# Shaping a minibinder for the G10 protein

Target, the eukaryotic G10 protein (possibly a single domain of it): MVKQFTNVPIPQGWDQIKDELEKYNEMMREAENSSTKGKKKNEYLWPIYRINHLRSRFIYTKYYLDKEISRDLYEYCLDHGYADKDLIAKWKKQGYEYLCCINCISTSNTNYGTTCICRVPRDQLQDDGEDIECINCGCNGCST

Starting design, a minibinder of 91 residues: MSPEERKELLKKAAELLKIAEKLKNEKLTKKERNVVYLIIYDIKNMMKTDDEADIEEFREGDIKRAEFLLKEVSSEKQKELLQQILDILNQ

Predicted complex (target, then binder):
């Protein structure tokens, strides 16, 4: 949830990113309000995780790759929930550069005690098991 | 991490990778083989970073994966390979 908490000045450069962030926030509202009819329990959260990934990736790319936004603006986005701080922290680590969500790397998965299937490298699959489907976001793989 | 510690880590990681590759070639179920792929992926990433916290995270995850696999596999060779992996990870 994103809040305007105080009279804290919006950092310089907000206009460069606000339209894209507002797009993601609208998509999130739509996903949160969408019908769960006919969906499995985990599937109605798939859009939530996907949108969290997309908006976090937008901010990550703007700051770390494109170097188009300041540290003050970047930290403002993290502090106000426009991007997922924990997910971005993982993207900076070897092997997690495209991780779809934090829950996919928890080893406390009660079914198998393992991480999500989406973490299996796609290039190591030798059979027709190409139906990788992330339990959290429905993606087809997030390792390289 | 000191250069000596880095060299020892790389030596251990290379040994782990050799054992995990042997395990990958065993007759494993799809579920079991996928977990072995995750172990191999972690080991390869350990070799590409100097960050001690990240290396420890990979090690702890692989201990849990190997322990999970020990409960699943039925072959004595598979169990032996998994125990070798655990022994090195716990060094």
């Amino acid at each position: 949830m994103v809040k305007q908490f105080t009279n804290v000045p919006i950092p310089q450069g907000w206009d460069q990113i606000k339209d894209e962030l507002e797009k993601y926030n609208e998509m999130m509202r739509e996903a949160e309000n969408s019908s769960t009819k006919g969906k499995k329990k985990n599937e109605y959260l798939w859009p939530i995780y996907r949108i969290n990934h997309l908006r976090s990736r937008f901010i990550y790319t703007k700051y770390y790759l494109d170097k188009e936004i300041s540290r003050d603006l970047y930290e403002y986005c993290l502090d106000h929930g426009y991007a997922d701080k924990d997910l971005i922290a993982k993207w900076k680590k070897q092997g997690y550069e495209y991780l779809c969500c934090i829950n996919c790397i928890s080893t406390s998965n009660t079914n198998y005690g393992t991480t999500c299937i989406c973490r299996v490298p796609r290039d190591q699959l030798q059979d027709d098991g190409e139906d990788i489907e992330c339990i959290n976001c429905g993606c087809n793989g997030c390792s390289t | 991490m000191s250069p000596e510690e880095r060299k020892e880590l790389l030596k251990k990681a290379a040994e782990l990778l050799k054992i995990a590759e042997k395990l990958k070639n065993e007759k494993l179920t799809k579920k079991e083989r996928n977990v072995v792929y995750l172990i191999i992926y972690d080991i390869k990433n350990m070799m590409k970073t100097d960050d001690e916290a990240d290396i420890e995270e990979f090690r702890e995850g692989d201990i849990k994966r190997a322990e999970f696999l020990l409960k699943e596999v039925s072959s004595e060779k598979q169990k032996e390979l998994l125990q070798q992996i655990l022994d090195i990870l716990n060094q």

The target site is made mostly of loops. One stretch runs from K93 to Y96, near the helical residue K90. Another runs from S106 to C116 and is rich in small polar side chains. The site also includes I117, V120, P121 and their neighbours, along with S143 and T144 at the end of the target chain.

All structures and effects on binding described here are inferred by computation, and none has been measured. Each variant is compared with the parent sequence, meaning the best design so far. At the outset this is the starting design, which has no reliably predicted position on the target.

## Binder helices 2 and 3

What does F58H, in binder helix 3, do to the starting design?

Prediction: The edit is predicted to be deleterious. Histidine offers a smaller, more polar ring than phenylalanine, but neither design can be placed reliably on the target, so contacts cannot explain the result.

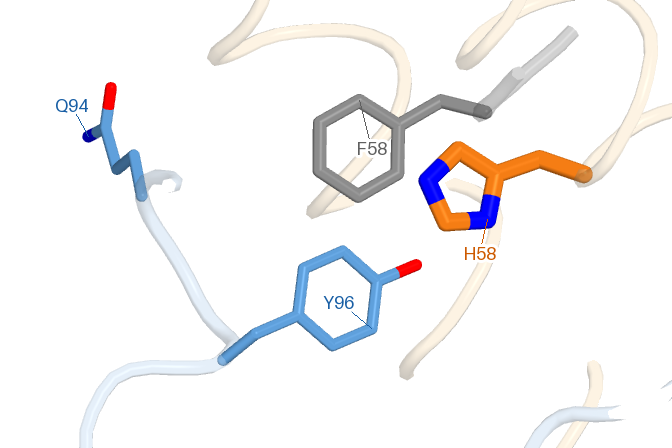
F58H with target Q94 and Y96, showing the old side chain in gray, the new one in orange and target residues in blue. Each close-up shows one of several predicted models, with close polar atoms joined by dashes; the description keeps to bonds found in a majority of the models.

How does K31Y, in binder helix 2, fare?

Prediction: This variant is predicted to be deleterious. An aromatic ring replaces a flexible, positively charged side chain, and the binding arrangement remains uncertain.

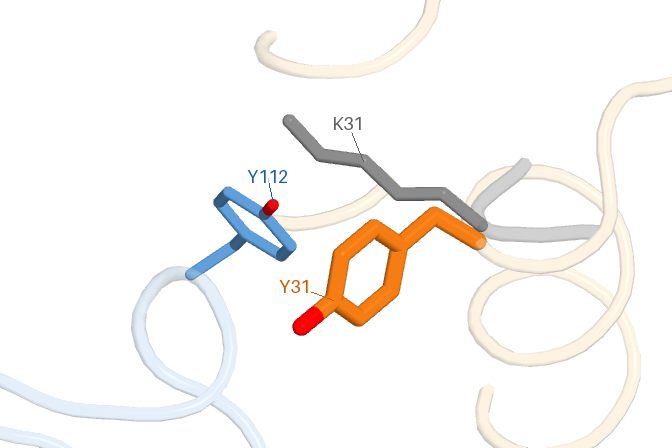
An overlay of K31Y beside target Y112.

What follows from E57M, in binder helix 3?

Prediction: Trading the negative charge for a nonpolar side chain is predicted to be deleterious. Again there is no dependable interface from which to read a cause.

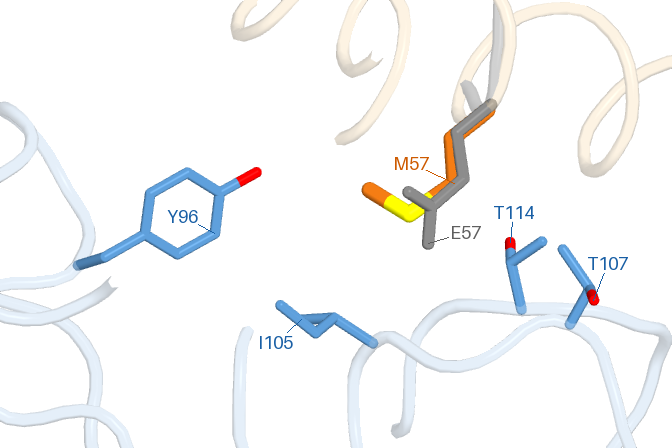
An overlay of E57M with target Y96, I105, T107 and T114.

What is the effect of F58L, in the same helix?

Prediction: Leucine is predicted to be deleterious. It keeps the position hydrophobic while removing the ring, and the binder's placement stays unresolved. The starting design remains the parent sequence.

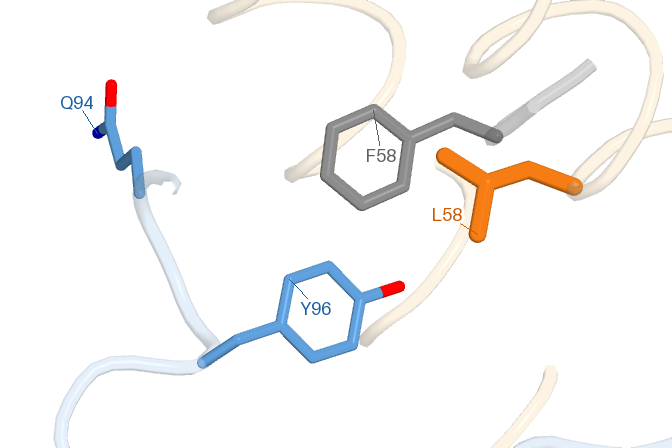
F58L with target Q94 and Y96.

How does D54N, also in binder helix 3, compare?

Prediction: D54N is predicted to be strongly beneficial, and it enters the parent sequence. The binder now takes up a well-defined position, with its N54 resting against target K93 and Q94 and hydrogen bonding to the Q94 backbone.

Asparagine is close to aspartate in size, but it is uncharged and its amide can donate a hydrogen bond. That ability may suit the exposed backbone of this loop. The reason is an inference, since there are no reliable contacts for D54 to compare.

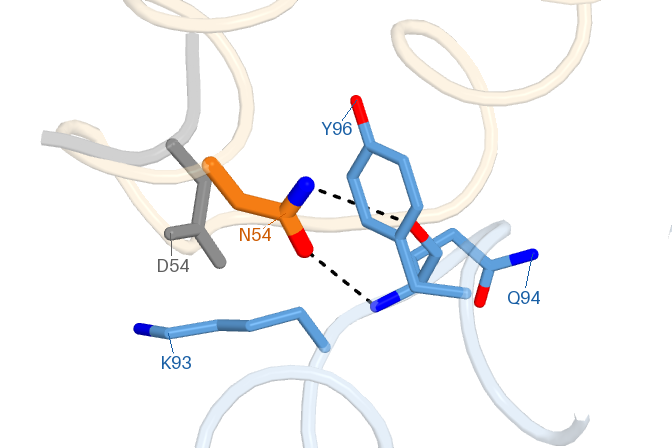
D54N with target K93, Q94 and Y96.

## Binder helix 2 and the following loop

With N54 in place, what does N45M do in binder helix 2?

Prediction: It is predicted to be strongly deleterious. Binder N45 hydrogen bonds to target Q94 and lies against Q94 and G95. Methionine is longer and lacks the amide, and the variant has no well-defined position on the target.

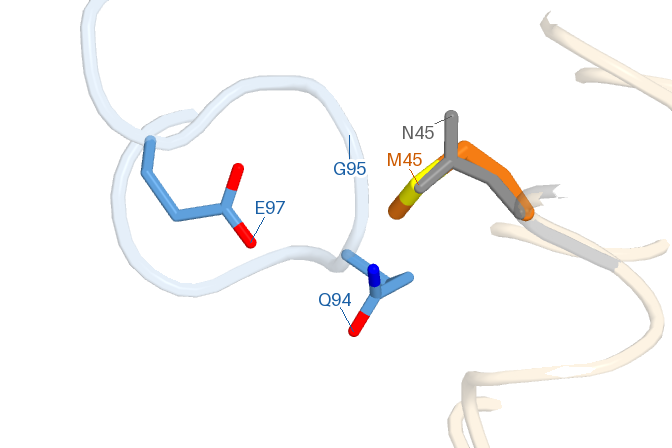
An overlay of N45M with target Q94, G95 and E97.

What about N45L at the same position?

Prediction: Leucine, too, is predicted to be strongly deleterious, and the binding arrangement again becomes uncertain. Both nonpolar replacements give up the hydrogen bond to target Q94, which suggests that this position needs a polar partner for the glutamine.

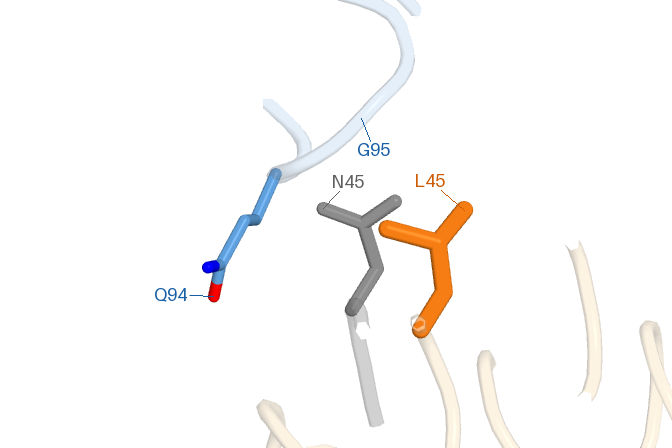
N45L with target Q94 and G95.

How does the design respond to Y41L, one turn earlier in binder helix 2?

Prediction: The edit is predicted to be strongly deleterious. Binder Y41 touches target G95, P121 and S143 and hydrogen bonds to the G95 backbone. With leucine, which is shorter and has no polar group, the complex is no longer modelled reliably.

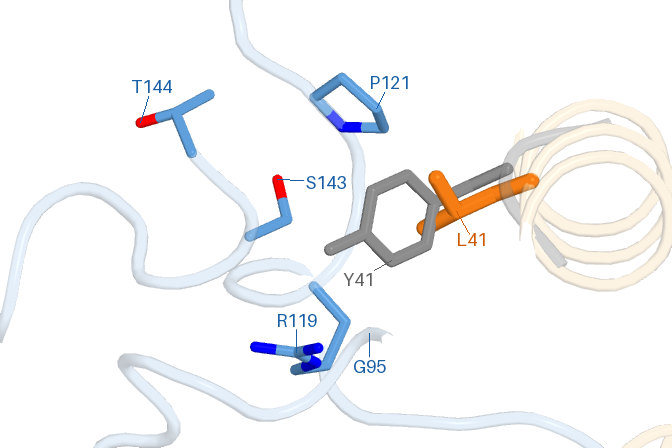
Y41L with target G95, R119, P121, S143 and T144.

What comes of N34D, further back along binder helix 2?

Prediction: This variant is predicted to be neutral and is not carried forward. Binder N34 touches target V120, and aspartate keeps that contact while also meeting target Y112. The similar shapes of the two side chains may explain the tolerance.

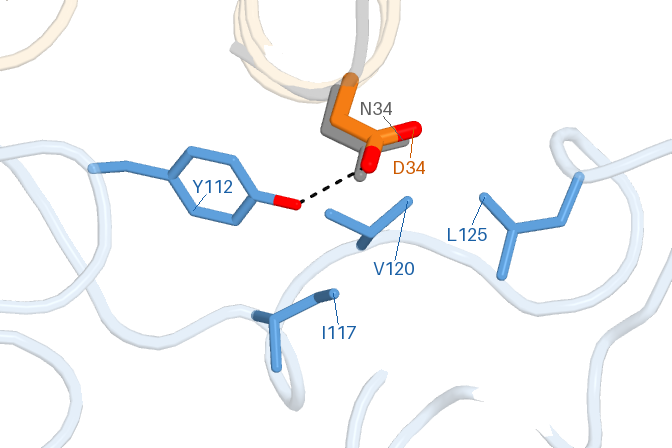
N34D with target Y112, I117, V120 and L125.

What does T49N do in the binder loop between helices 2 and 3?

Prediction: T49N is predicted to be strongly deleterious. Threonine sits against target Q94, whereas the asparagine variant cannot be placed with confidence. The compact, branched threonine may fit better or help shape the loop, but the contacts do not settle which.

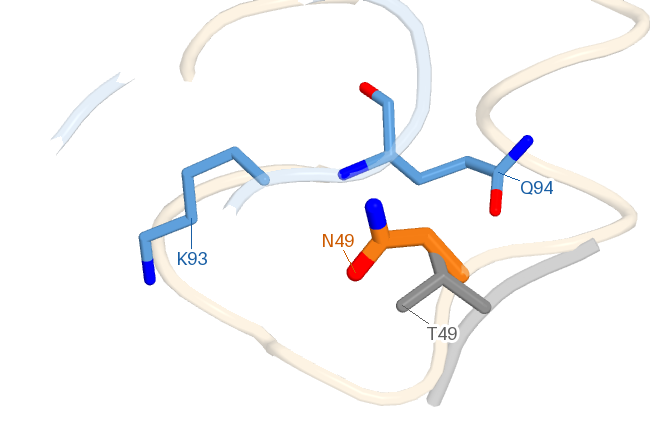
An overlay of T49N with target K93 and Q94.

Back in binder helix 2, how does Y41M fare?

Prediction: Methionine is predicted to be strongly deleterious. It still reaches target P121, but loses tyrosine's contacts with G95 and S143, including the backbone hydrogen bond. A nonpolar contact with the proline does not appear sufficient by itself.

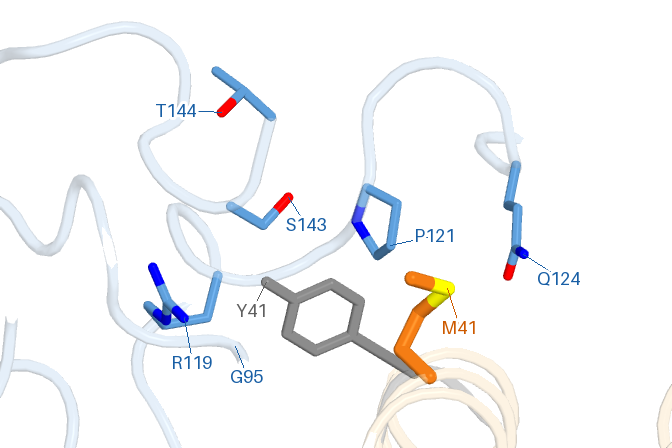
Y41M with target G95, R119, P121, Q124, S143 and T144.

What is the effect of D51I, in the binder loop?

Prediction: This edit is predicted to be strongly deleterious. Binder D51 forms a salt bridge with target K93. Isoleucine cannot pair with that positive charge, a plausible reason why the variant loses its defined placement.

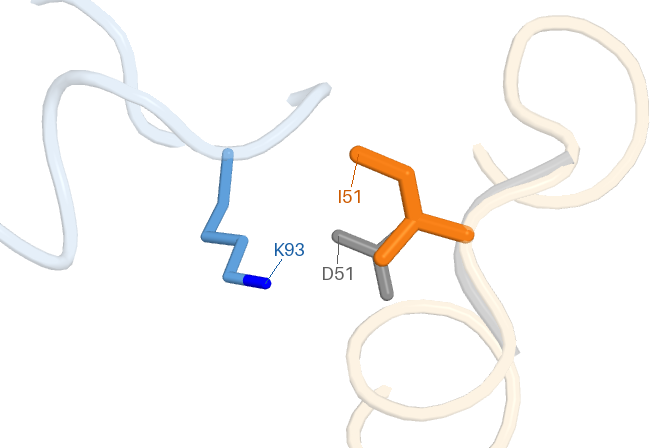
An overlay of D51I beside target K93.

How does Y41E, in binder helix 2, compare with the parent sequence?

Prediction: Glutamate is predicted to be neutral, and Y41 stays. Like methionine, it retains only the contact with target P121. Binder F68 also loses touch with target Y112.

Tyrosine's ring and its bond to target G95 therefore seem replaceable. Tyrosine and glutamate both have polar tips, which leucine and methionine lack, so polarity may matter here. The contacts alone do not explain the difference.

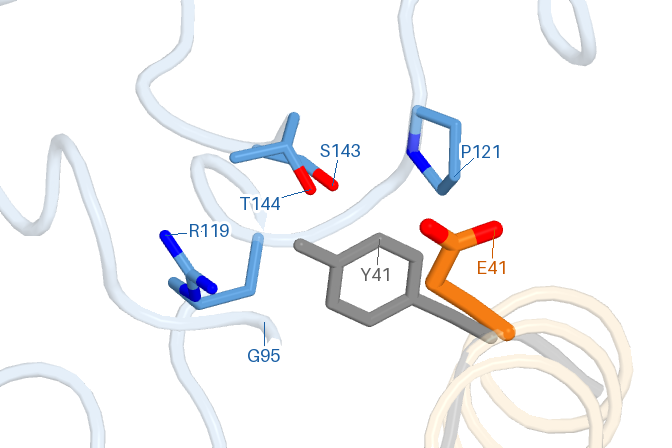
Y41E with target G95, R119, P121, S143 and T144.

What follows from R33P, early in binder helix 2?

Prediction: R33P is predicted to be deleterious. Arginine lies against target Q126, while proline makes no lasting contact with the target. Elsewhere, binder N34 gains target I117 and binder F68 loses target G113. Proline also lacks a backbone NH, so it may disturb the helix. The parent sequence still carries only D54N.

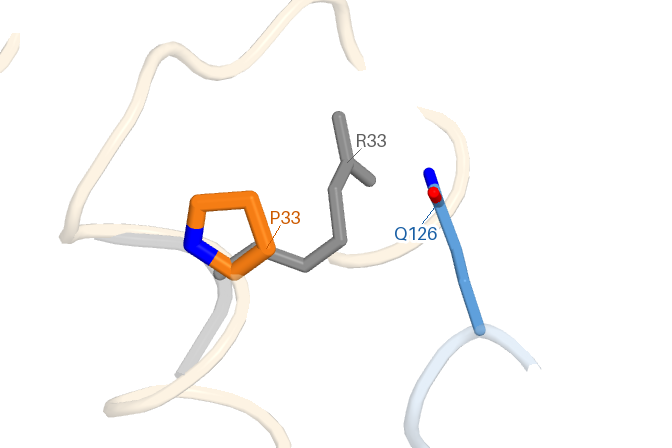
R33P beside target Q126.

## Around target T114 to I117

What does R65N do in binder helix 3?

Prediction: The edit is predicted to be beneficial and joins D54N in the parent sequence. Arginine hydrogen bonds to target T115. Asparagine does so too, and adds a bond to the T115 backbone and contact with target T114. A short amide plausibly fits this polar loop more closely than a long, charged side chain.

Changes along helix 2 may contribute as well. Binder N34 moves from target V120 to I117, while binder Y37 gives up target V120 and a bond to the Q124 backbone to touch and hydrogen bond with Q126.

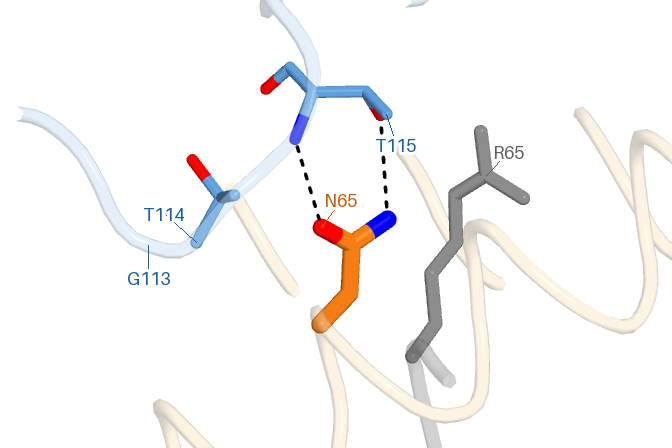
R65N with target G113, T114 and T115.

With N65 present, how does N34D in binder helix 2 fare?

Prediction: Once more it is predicted to be neutral, and N34 stays. Both side chains touch target I117. Aspartate also puts a negative charge near target D127 and D131, but any repulsion has no clear net cost.

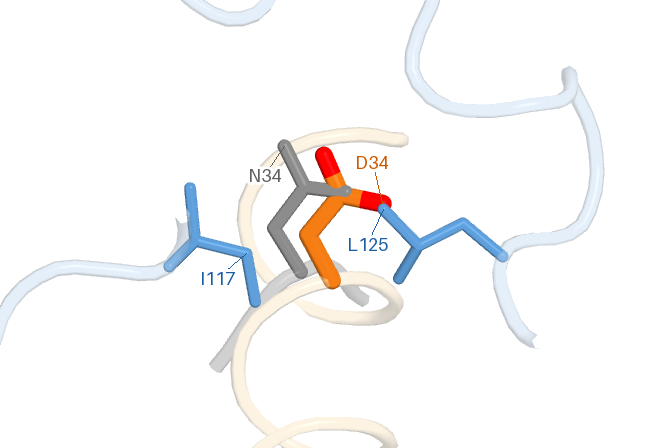
N34D with target I117 and L125.

## Around target Y96

What does F58H, in binder helix 3, do alongside N54 and N65?

Prediction: Here F58H is predicted to be beneficial, and it is carried forward. Phenylalanine rests against target Q94, G95 and Y96. Histidine stays against Y96 and forms hydrogen bonds to it and to the Q94 backbone, suggesting that a polar ring suits this loop.

Relative to the parent sequence, binder Y41 gains contact with target G95 and a bond to its backbone. Binder Y37 trades target L125 and a bond to Q126 for contact with Q124, and binder K30 loses a salt bridge with target D131.

The same edit is predicted to be deleterious in the starting design. Histidine's hydrogen bonds may pay off only once the rest of the binder holds it in position.

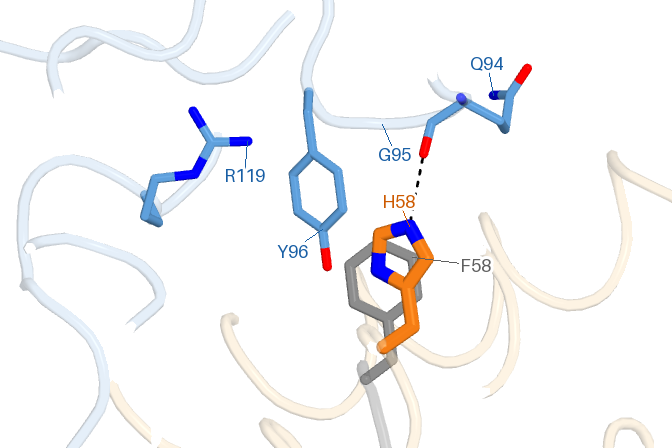
F58H with target Q94, G95, Y96 and R119.

What happens with H58W at that position?

Prediction: Tryptophan is predicted to be strongly deleterious, so H58 stays. It touches target Q94 and Y96 and still hydrogen bonds to Y96, but loses the bond to the Q94 backbone.

Binder Y41 and N45 also lose contact with target G95, as does binder N54 with target K93. New contacts from binder K31 and F68 to target Y112, and a hydrogen bond from binder E57 to target Y96, do not compensate. The bulkier ring may push neighbouring binder residues away from the loop.

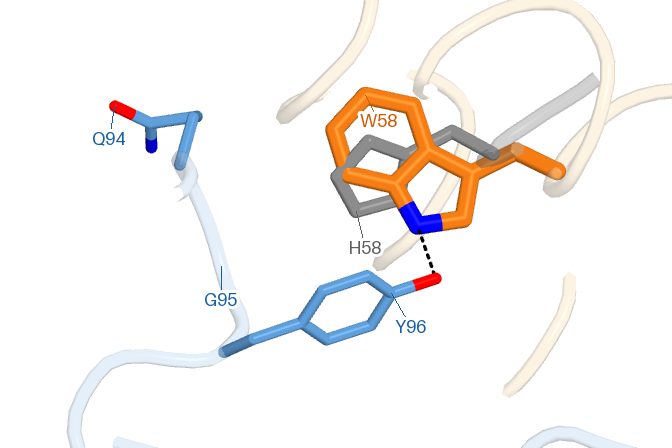
H58W with target Q94, G95 and Y96.

How does E57Y, at the adjacent binder position, compare?

Prediction: This variant is predicted to be neutral and is not kept. Glutamate forms a salt bridge with target K90 and touches target Y96. Tyrosine lies against both, and the backbone of binder H58 gains a hydrogen bond to Y96. These gains may offset the lost charge pair.

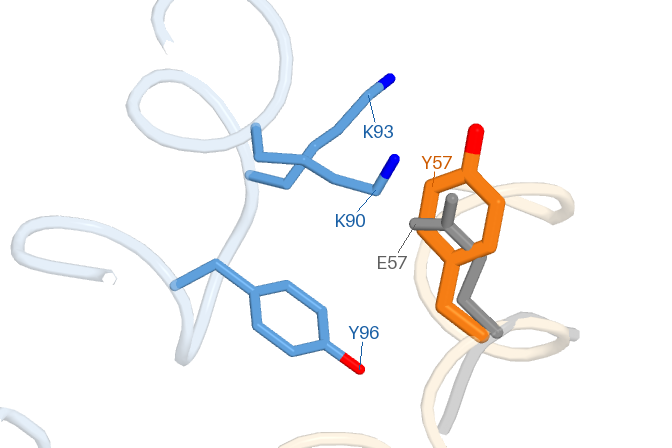
E57Y with target K90, K93 and Y96.

## The whole interface

The best design combines D54N, R65N and F58H, which together are predicted to be strongly beneficial relative to the start.

Its sequence: MSPEERKELLKKAAELLKIAEKLKNEKLTKKERNVVYLIIYDIKNMMKTDDEANIEEHREGDIKNAEFLLKEVSSEKQKELLQQILDILNQ

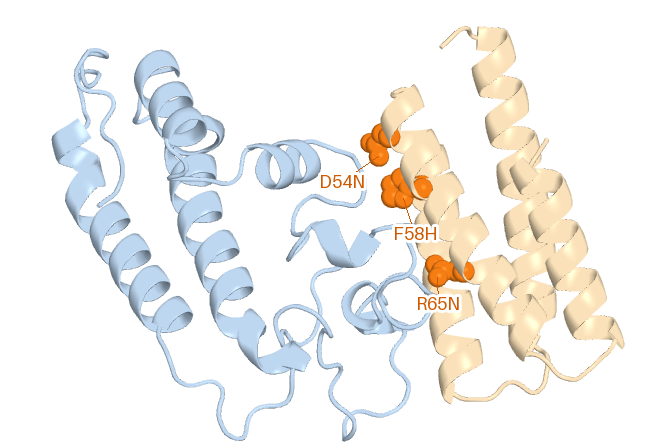
The final complex, with the target in pale blue, the binder in pale orange and side chains that differ from the start as orange spheres.

The predictions favor compact polar side chains that hydrogen bond to the target's loops, often to their backbone. Against target K93 to Y96, the binder is best served by amides at 45 and 54, threonine at 49, an acid at 51 and, once N54 and N65 are present, histidine at 58. At target T114 and T115, asparagine is favored over arginine at binder position 65.

Other modelled contacts come from positions that no variant tests. Binder K64 hydrogen bonds to the backbone of target S106, S108, T110 and T114, and binder K30 pairs with target E130. Binder V35 and F68 cover target T114, while binder Y37 and L38 meet target V120.

There appears to be room for asparagine or aspartate at binder position 34, and for tyrosine or glutamate at 41 and 57. The predictions favor avoiding leucine or methionine at 41 and 45, asparagine at 49, isoleucine in place of the acid at 51, proline at 33 and a ring as large as tryptophan at 58.